Engineer: The target is an SMI1/KNR4 family protein from Capnocytophaga sputigena.

Target sequence: MNYLKKLQQSDEFEYCEGATAEEIQIVETSLGVLLPKAYVKFLNECGSCNFGDTYINGVYKEDGTLSYPVVELTKQLREELNVPDDFLVLNYEINEYLILYKVSKNRYSQRFKSI

Starting antibody Fv, numbered sequentially along each chain: VH: EVQLVQSGAEVKKPGASVKVSCKASGYISSKDSSYWVRQAPGQGLEWIGEIDLEDLETNFNEKFKSRATLTVDTSTSTAYLELSSLRSEDTAVYYCARIHLRVYWGQGTLVTVSS VL: DIQMTQSPSSLSASVGDRVTITCKASQNIDDDLAWFQQKPGKAPKGLIRSGDILLSGVPSRFSGSGSGTDFTLTISSLQPEDFATYYCQQFYSDTYTFGQGTKVEIK

Modelled complex:
């Protein structure tokens, strides 16, 4: 089942131009994390999106503008709220919610290895 | 971007040891791991072992466990492979690699073991 | 250790052909598999991570698929620079084993 395709058919779902592999690598190197496959596919297909009032930050590409809101927000909240470095911050609404996504650190495995 | 530069080619006699160095430059993280691979002439890639750069713990392919030593000098960002009790079948190109969000490779070091 | 078995060991193909290479793990490795290209006298170069994620700088004619035990690398339209040996490598266990390699040659 492809939930992203179903969302893309909704009038409330808005998204931007998808990110390239190079732009996705910039997110990874800027944050020091290896992105999960689901988030990589989201970045590739949508870049960033909103559904109604709720944003999911990624790479923003539209009309010649390129920015990295997920990088900017994650770095900001690592400093301001001490968000651990193995999380992405997908959205932050002051006095409402914080959307976090746990990610892999510097390994090709999607799982932590204990020693 | 990570660059890995290895020490030069070596010629050794059976029974000797060899120590190959691998200096990393560019972006460097203590959360990476470094691993070693060899390739005998006309043969495939063979994983030797790894050293975790944060806690310096090692894992080895069982084939090499009794003869291989992996170390790191963190002050110079240099990893080392030492292989002892050399035999002619140890003749190969030895590669270092660094896992840092993707796999980066050194240029290879030819080690020739002949009587 | 997890054994990685590639098929075929070698193949001959023409420019423009669709090429498929398979890699089978001796146990489930989820999608912790990468594909590498190696040309003679050169270090390996990464192509695909996590089974199907294309690395930056890799041409879009390369794709990966599969999970669990069975994985495939596909080159949709073979180019002259693609004649090389291809390796899979698993990162699921503490011992990062390679497949035996698949040599792609000009027909």
């Amino acid at each position: 089942m492809n939930y992203l395709k179903k969302l893309q058919q909704s009038d409330e779902f808005e998204y931007c131009e998808g990110a390239t592999a190079e732009e996705i690598q910039i997110v990874e190197t800027s944050l020091g994390v290896l992105l999960p496959k689901a988030y990589v596919k989201f970045l590739n297909e949508c870049g960033s999106c909103n559904f109604g009032d709720t944003y999911i930050n990624g790479v923003y590409k539209e009309d010649g503008t390129l920015s990295y809101p997920v990088v900017e927000l994650t770095k900001q909240l690592r400093e301001e709220l001490n968000v651990p470095d193995d999380f992405l911050v997908l959205n932050y609404e002051i006095n409402e919610y914080l959307i976090l996504y746990k990610v892999s650190k510097n390994r090709y495995s999607q799982r932590f290895k204990s020693i | 971007e990570v660059q890995l530069v290895q020490s030069g080619a070596e010629v050794k006699k059976p029974g000797a040891s060899v120590k190959v160095s691998c200096k990393a430059s560019g972006y460097i993280s203590s959360k990476d791991s470094s691993y070693w691979v060899r390739q005998a002439p006309g043969q495939g890639l063979e994983w030797i072992g790894e050293i975790d750069l944060e806690d310096l713990e090692t894992n080895f392919n069982e084939k090499f466990k009794s003869r291989a030593t992996l170390t790191v000098d963190t002050s110079t960002s240099t990893a080392y492979l030492e292989l002892s009790s050399l035999r002619s079948e140890d003749t190969a190109v030895y590669y270092c690699a660094r896992i840092h969000l993707r796999v980066y490779w050194g240029q290879g070091t030819l080690v020739t073991v002949s009587s | 250790d997890i054994q990685m078995t590639q098929s075929p060991s070698s193949l001959s193909a023409s420019v423009g052909d669709r090429v498929t290479i398979t890699c089978k793990a001796s146990q489930n490795i989820d999608d912790d598999l990468a594909w590498f290209q190696q040309k003679p006298g050169k270090a390996p170069k990464g192509l695909i991570r996590s089974g199907d994620i294309l690395l930056s700088g890799v041409p879009s004619r390369f794709s990966g698929s599969g999970s669990g035990t069975d994985f495939t690398l596909t080159i949709s339209s073979l180019q002259p620079e693609d004649f090389a040996t291809y390796y899979c490598q698993q990162f699921y266990s503490d011992t990062y084993t390679f497949g035996q390699g698949t040599k792609v040659e000009i027909k």

Analyst: All structures and binding effects here come from modelling, and none has been tested experimentally.

Engineer: Does VL Asp32→Trp help or harm binding?

Analyst: It is predicted to harm it. The aspartate only grazes target Tyr108, Ser109 and Gln110, and with tryptophan the model cannot place the antibody reliably. A bulky ring may fit this polar edge poorly.

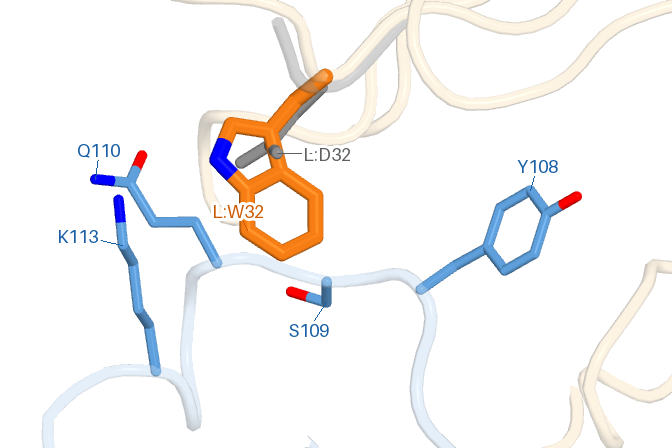
VL Asp32→Trp near target Tyr108, Ser109 and Gln110, with the old side chain gray, the new one orange and the target blue. These views use one predicted model apiece and draw its polar contacts as dashes; the text goes by what most predictions agree on, which may be fewer bonds.

Engineer: Is VH Asp32→Gly + VL Tyr96→Arg expected to keep, gain or lose binding?

Analyst: Likely to lose it. VH Asp32 just brushes target Asn106, while VL Tyr96 hydrogen-bonds to target Arg107. The mutant has no dependable pose. Arginine facing arginine could repel, though glycine may also loosen CDR-H1.

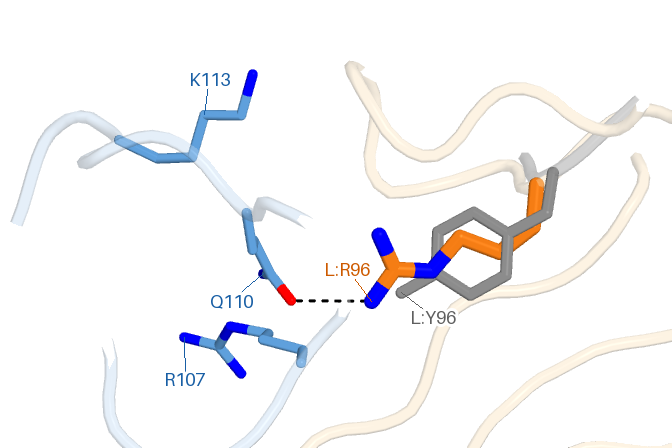
VL Tyr96→Arg with target Arg107, Gln110 and Lys113.

Engineer: Would VL Asp30→Glu + VL Leu54→Phe bind any differently?

Analyst: Yes, more weakly, by prediction. VL Asp30 has no lasting contact, and VL Leu54 hardly reaches target Ala21. The mutant's placement is uncertain, and such sparse contacts don't explain why.

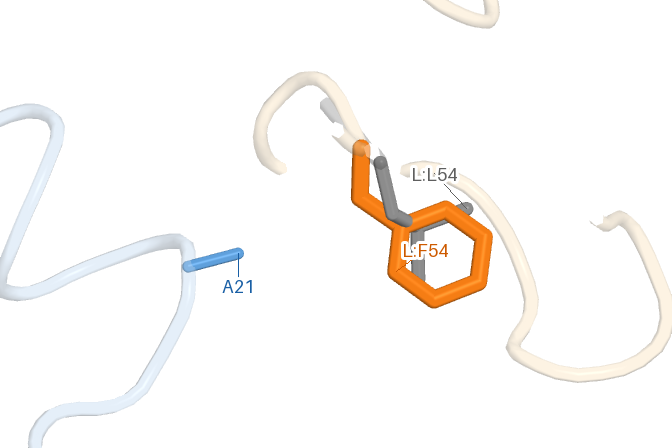
VL Leu54→Phe beside target Ala21.

Engineer: If the design acquires VH Asp52→Ser + VL Ile53→Pro, which way does binding move?

Analyst: Downward, the model suggests. VH Asp52 forms a salt bridge with target Arg107, and VL Ile53 rests against target Lys37 and Val40. No reliable pose emerges. Serine removes the charge and proline constrains the CDR-L2 backbone, so either could be responsible.

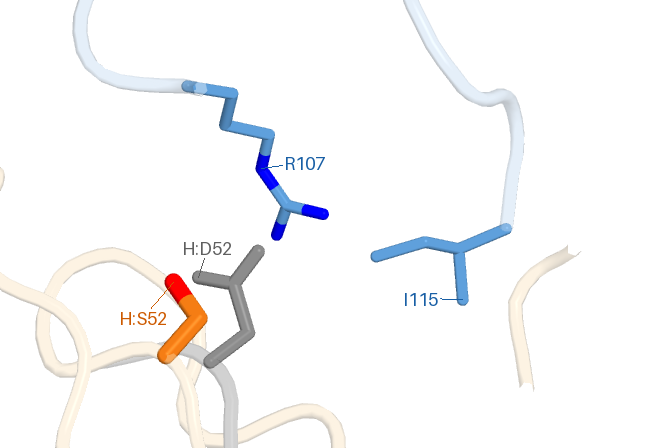
VH Asp52→Ser laid onto the earlier design's pose, with target Arg107 and Ile115.

Engineer: Tell me plainly, does VL Asp32→Gly help or harm?

Analyst: It harms predicted binding, and the docking becomes uncertain. Both enlarging and removing this side chain fare worse, so bulk alone is not the explanation. Despite its light contact with target Tyr108, Ser109 and Gln110, the aspartate may supply useful charge or shape CDR-L1.

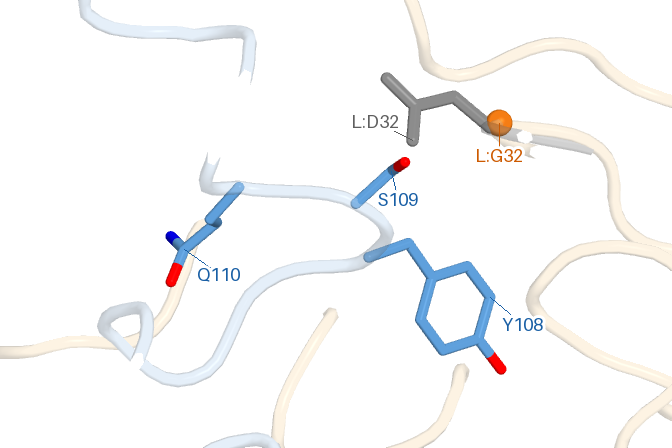
VL Asp32→Gly with target Tyr108, Ser109 and Gln110.

Engineer: Should VL Phe91→Lys keep, gain or lose binding?

Analyst: It is expected to lose binding. The phenylalanine lies against target Tyr108, and the lysine mutant finds no convincing pose. A flexible, charged chain is probably a poor substitute for a nonpolar ring there.

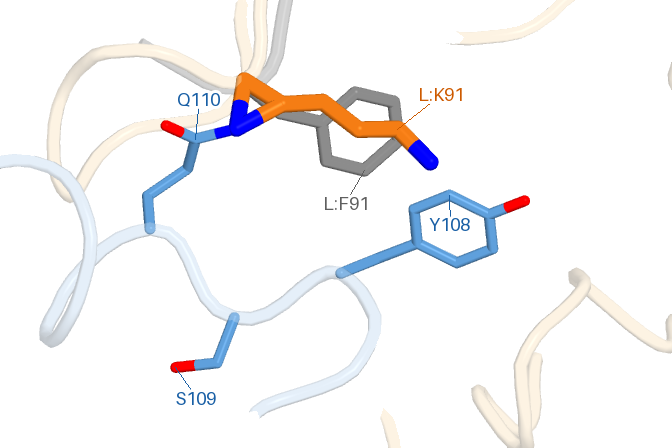
VL Phe91→Lys with target Tyr108, Ser109 and Gln110.

Engineer: Would VL Arg49→Lys change anything?

Analyst: Yes, modelled binding is weaker. This framework arginine forms a salt bridge with target Glu28, lies against target Leu34 and Tyr108, and hydrogen-bonds to the target's Leu35 backbone. With lysine, no clear pose remains. The charge is preserved, which suggests that arginine's reach and flat, hydrogen-bonding tip matter.

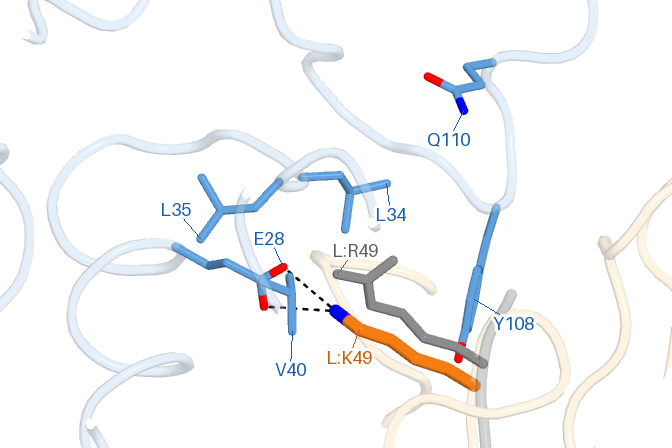
VL Arg49→Lys with target Glu28, Leu34, Leu35 and Tyr108.

Engineer: Suppose we add VH Ile99→Lys. Where does binding go?

Analyst: Down, according to the prediction. The isoleucine sits against target Arg107, and the mutant cannot be placed with confidence. Lysine would bring a positive charge next to that arginine, a plausible source of repulsion.

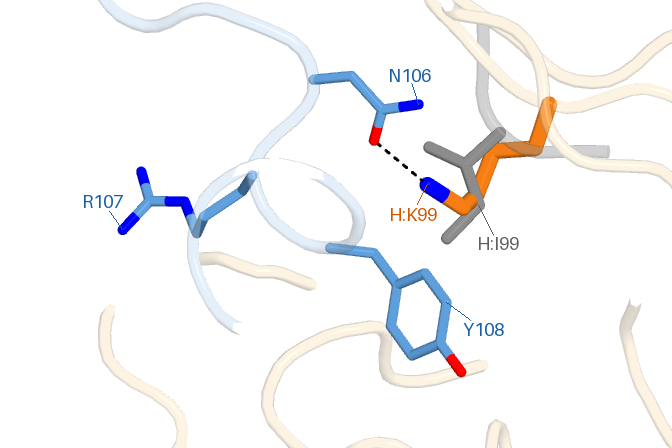
VH Ile99→Lys with target Asn106, Arg107 and Tyr108.

Engineer: Is VL Ile53→Met + VL Tyr92→Met helpful or harmful?

Analyst: Harmful to computed binding, so the starting design remains the best design so far. VL Ile53 covers target Lys37 and Val40, while VL Tyr92 skims target Arg111 and Lys113. The mutant's pose is unresolved. Flexible methionine may pack less snugly than branched isoleucine, but the tyrosine's loss could matter too.

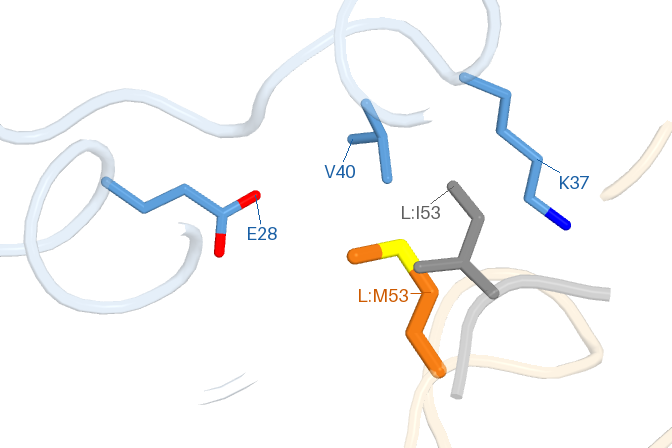
VL Ile53→Met with target Glu28, Lys37 and Val40.

Engineer: What is expected of VH Thr58→Lys + VL Ser56→Ala: keep, gain or lose?

Analyst: A predicted gain, making this the best design so far. VH position 58 has no stable contact before or after. VL Ala56 still rests on target Glu22 and Gln25 but lacks serine's hydrogen bond to the latter, and VH Ile99 stops packing against target Arg107. These contacts don't account for the gain, and neither mutation can be credited alone.

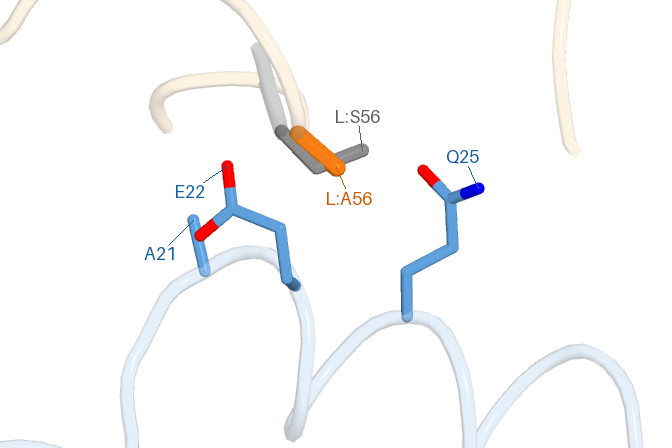
VL Ser56→Ala with target Ala21, Glu22 and Gln25.

Engineer: Would VH Ile99→Gln bind differently from the best design so far?

Analyst: Yes, more strongly in the model, and it is carried forward. The isoleucine now only grazes target Asn106, Arg107 and Tyr108. Glutamine packs against target Arg107 and hydrogen-bonds to target Ser109 and to the backbone at target Tyr108 and Ser109. Its neutral amide probably satisfies this loop's polar groups without the repulsion lysine may bring.

Elsewhere, VH Ser33 settles against target Arg107. Target Arg111 gains salt bridges with VH Asp52 and VH Asp55 and loses its packing with VL Tyr92.

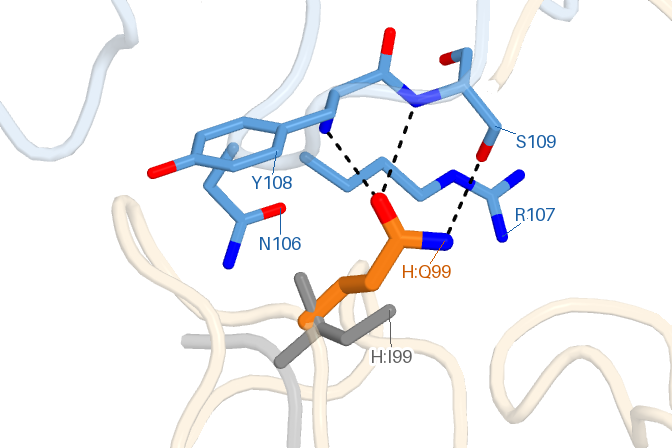
VH Ile99→Gln with target Asn106, Arg107, Tyr108 and Ser109.

Engineer: With VL Ala56→Phe + VL Phe91→Tyr added, which direction does binding take?

Analyst: Sharply downward, by prediction, so both are dropped. VL Ala56 sits against target Glu22 and Gln25, and VL Phe91 against target Tyr108 and Ser109. The mutant yields no trustworthy pose. A ring may crowd the alanine's spot, or tyrosine's hydroxyl may not fit in the phenylalanine's; this pairing cannot tell us which.

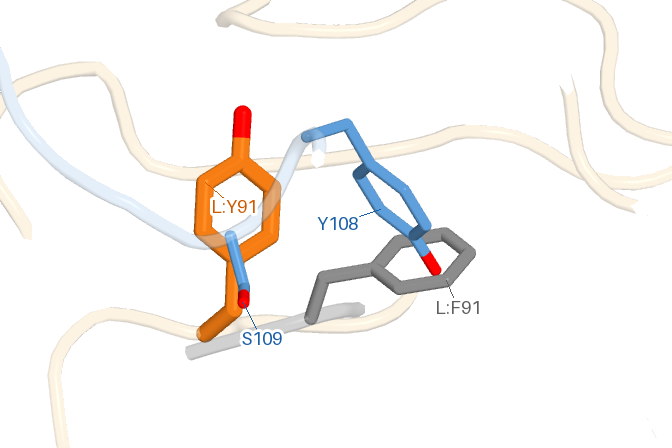
VL Phe91→Tyr with target Tyr108 and Ser109.

Engineer: Does VH Arg102→Tyr + VH Val103→Ile help or harm?

Analyst: It helps predicted binding and becomes the best design so far. VH Arg102 packs against and hydrogen-bonds to target Gln25 and forms a salt bridge with target Glu28. Tyrosine instead lies across target Gln25, Glu28, Leu34 and Tyr108, hydrogen-bonding to that glutamate. VH Ile103 keeps valine's contact with target Tyr108. Broader coverage of this partly nonpolar patch may outweigh the lost salt bridge, though neither mutation is tried alone.

VH Leu101 also gains packing on target Leu34, VL Asp32 forms a salt bridge with target Lys105, and VH Asp32 trades its hydrogen bond to target Asn106 for a backbone one with target Arg107. VH Lys31 loses a salt bridge with target Asp85, and VH Ser33 leaves target Arg107.

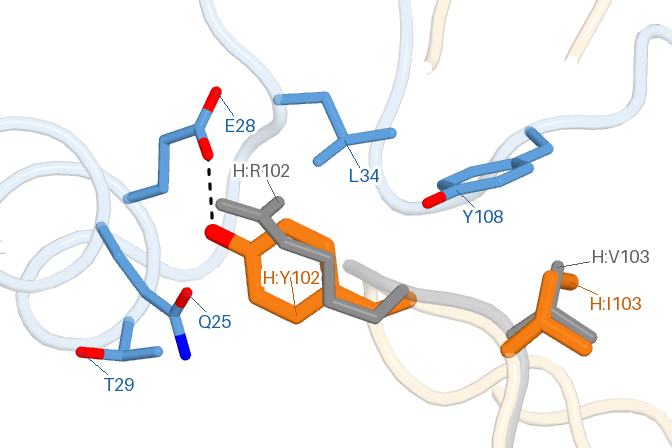
VH Arg102→Tyr + VH Val103→Ile with target Gln25, Glu28, Leu34 and Tyr108.

Engineer: Would you expect VH Glu57→Lys + VL Leu54→Lys to keep, gain or lose binding?

Analyst: Likely to keep it, so neither is adopted. VH position 57 makes no steady contact either way, and VL Lys54 only brushes target Ala21, as leucine does. The backbone hydrogen bond between VH Asp32 and target Arg107 disappears at no evident cost.

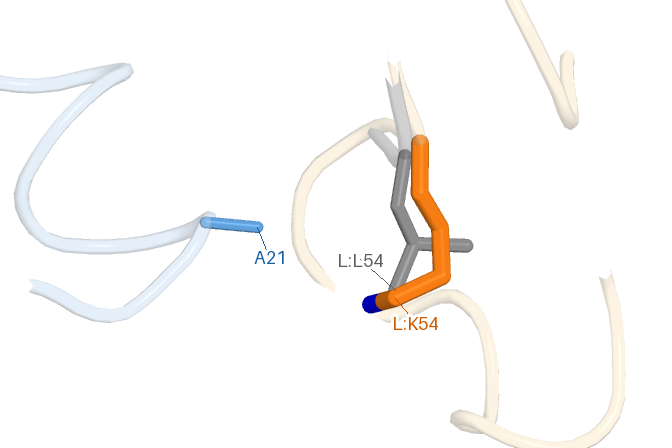
VL Leu54→Lys beside target Ala21.

Engineer: Would VH Glu57→Lys + VL Ser50→Thr make a difference?

Analyst: Essentially none to modelled binding, and the pair is left out. VH Lys57 again finds no regular partner. VL Thr50 keeps serine's packing against target Lys37 and adds a backbone hydrogen bond to it, but an extra contact need not bring a net gain.

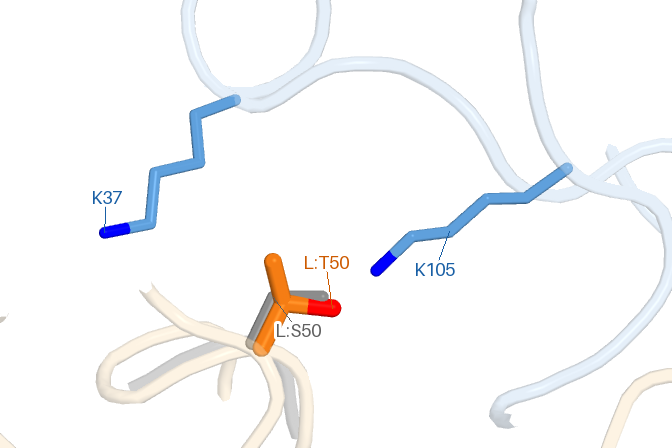
VL Ser50→Thr with target Lys37 and Lys105.

Engineer: And if the best design so far acquires VH Glu57→Lys + VL Thr95→Val, where does binding move?

Analyst: Probably nowhere; the prediction stays flat and neither is kept. Neither position holds a contact with the target before or after, which may be why even a charge reversal is tolerated.

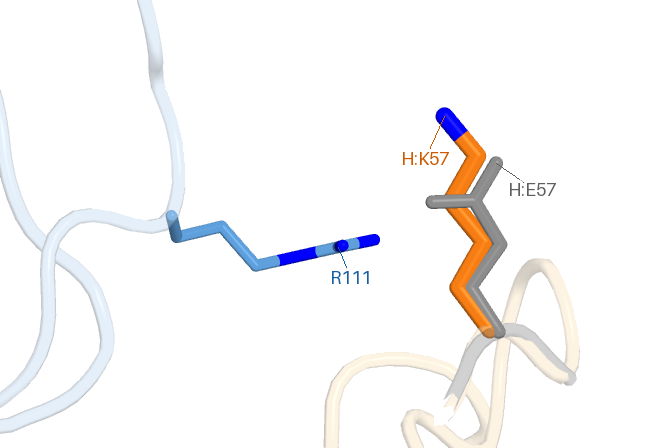
VH Glu57→Lys with target Arg111.

Engineer: Which design is best overall?

Analyst: The one carrying VH Thr58→Lys + VH Ile99→Gln + VH Arg102→Tyr + VH Val103→Ile + VL Ser56→Ala. It is predicted to bind far better than the start, with moderate confidence in its interface.

Final sequence: VH: EVQLVQSGAEVKKPGASVKVSCKASGYISSKDSSYWVRQAPGQGLEWIGEIDLEDLEKNFNEKFKSRATLTVDTSTSTAYLELSSLRSEDTAVYYCARQHLYIYWGQGTLVTVSS VL: DIQMTQSPSSLSASVGDRVTITCKASQNIDDDLAWFQQKPGKAPKGLIRSGDILLAGVPSRFSGSGSGTDFTLTISSLQPEDFATYYCQQFYSDTYTFGQGTKVEIK

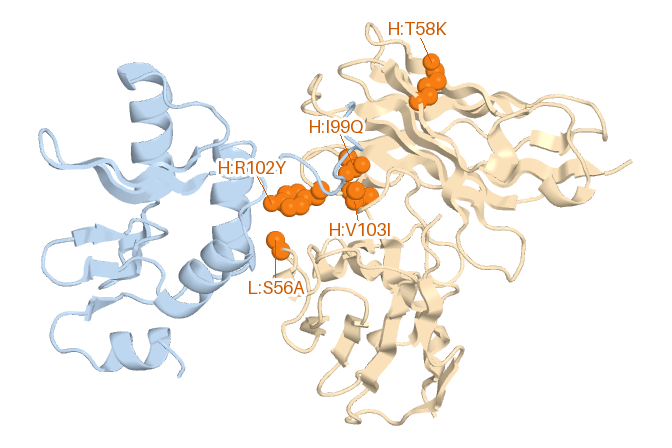
The whole final complex, with the target pale blue, the binder pale orange and side chains that differ from the start as orange spheres.

Engineer: What does this target want from a binder?

Analyst: The predictions favor nonpolar and aromatic cover around target Leu34 and Tyr108, supplied by VH Leu101, VH Tyr102, VH Ile103 and VL Phe91. Alongside, they favor arginine at VL 49, pairing with target Glu28, and neutral, polar glutamine at VH 99, hydrogen-bonding to the target loop at Tyr108 and Ser109.

Acidic side chains meet the target's positive ones: VH Asp52 pairs with target Arg107, VL Asp32 with target Lys105, and VL Asp31 and VL Asp52 with target Lys37, where VL Ile53 also packs. Small VL Ala56 fits against target Glu22 and Gln25.

The predictions argue against lysine at VH 99, VL 49 or VL 91, and tryptophan or glycine at VL 32. With less certainty, since these come from paired mutations, they also disfavor removing the charge at VH 52, replacing VL Ile53, and introducing arginine at VL 96, phenylalanine at VL 56 or tyrosine at VL 91.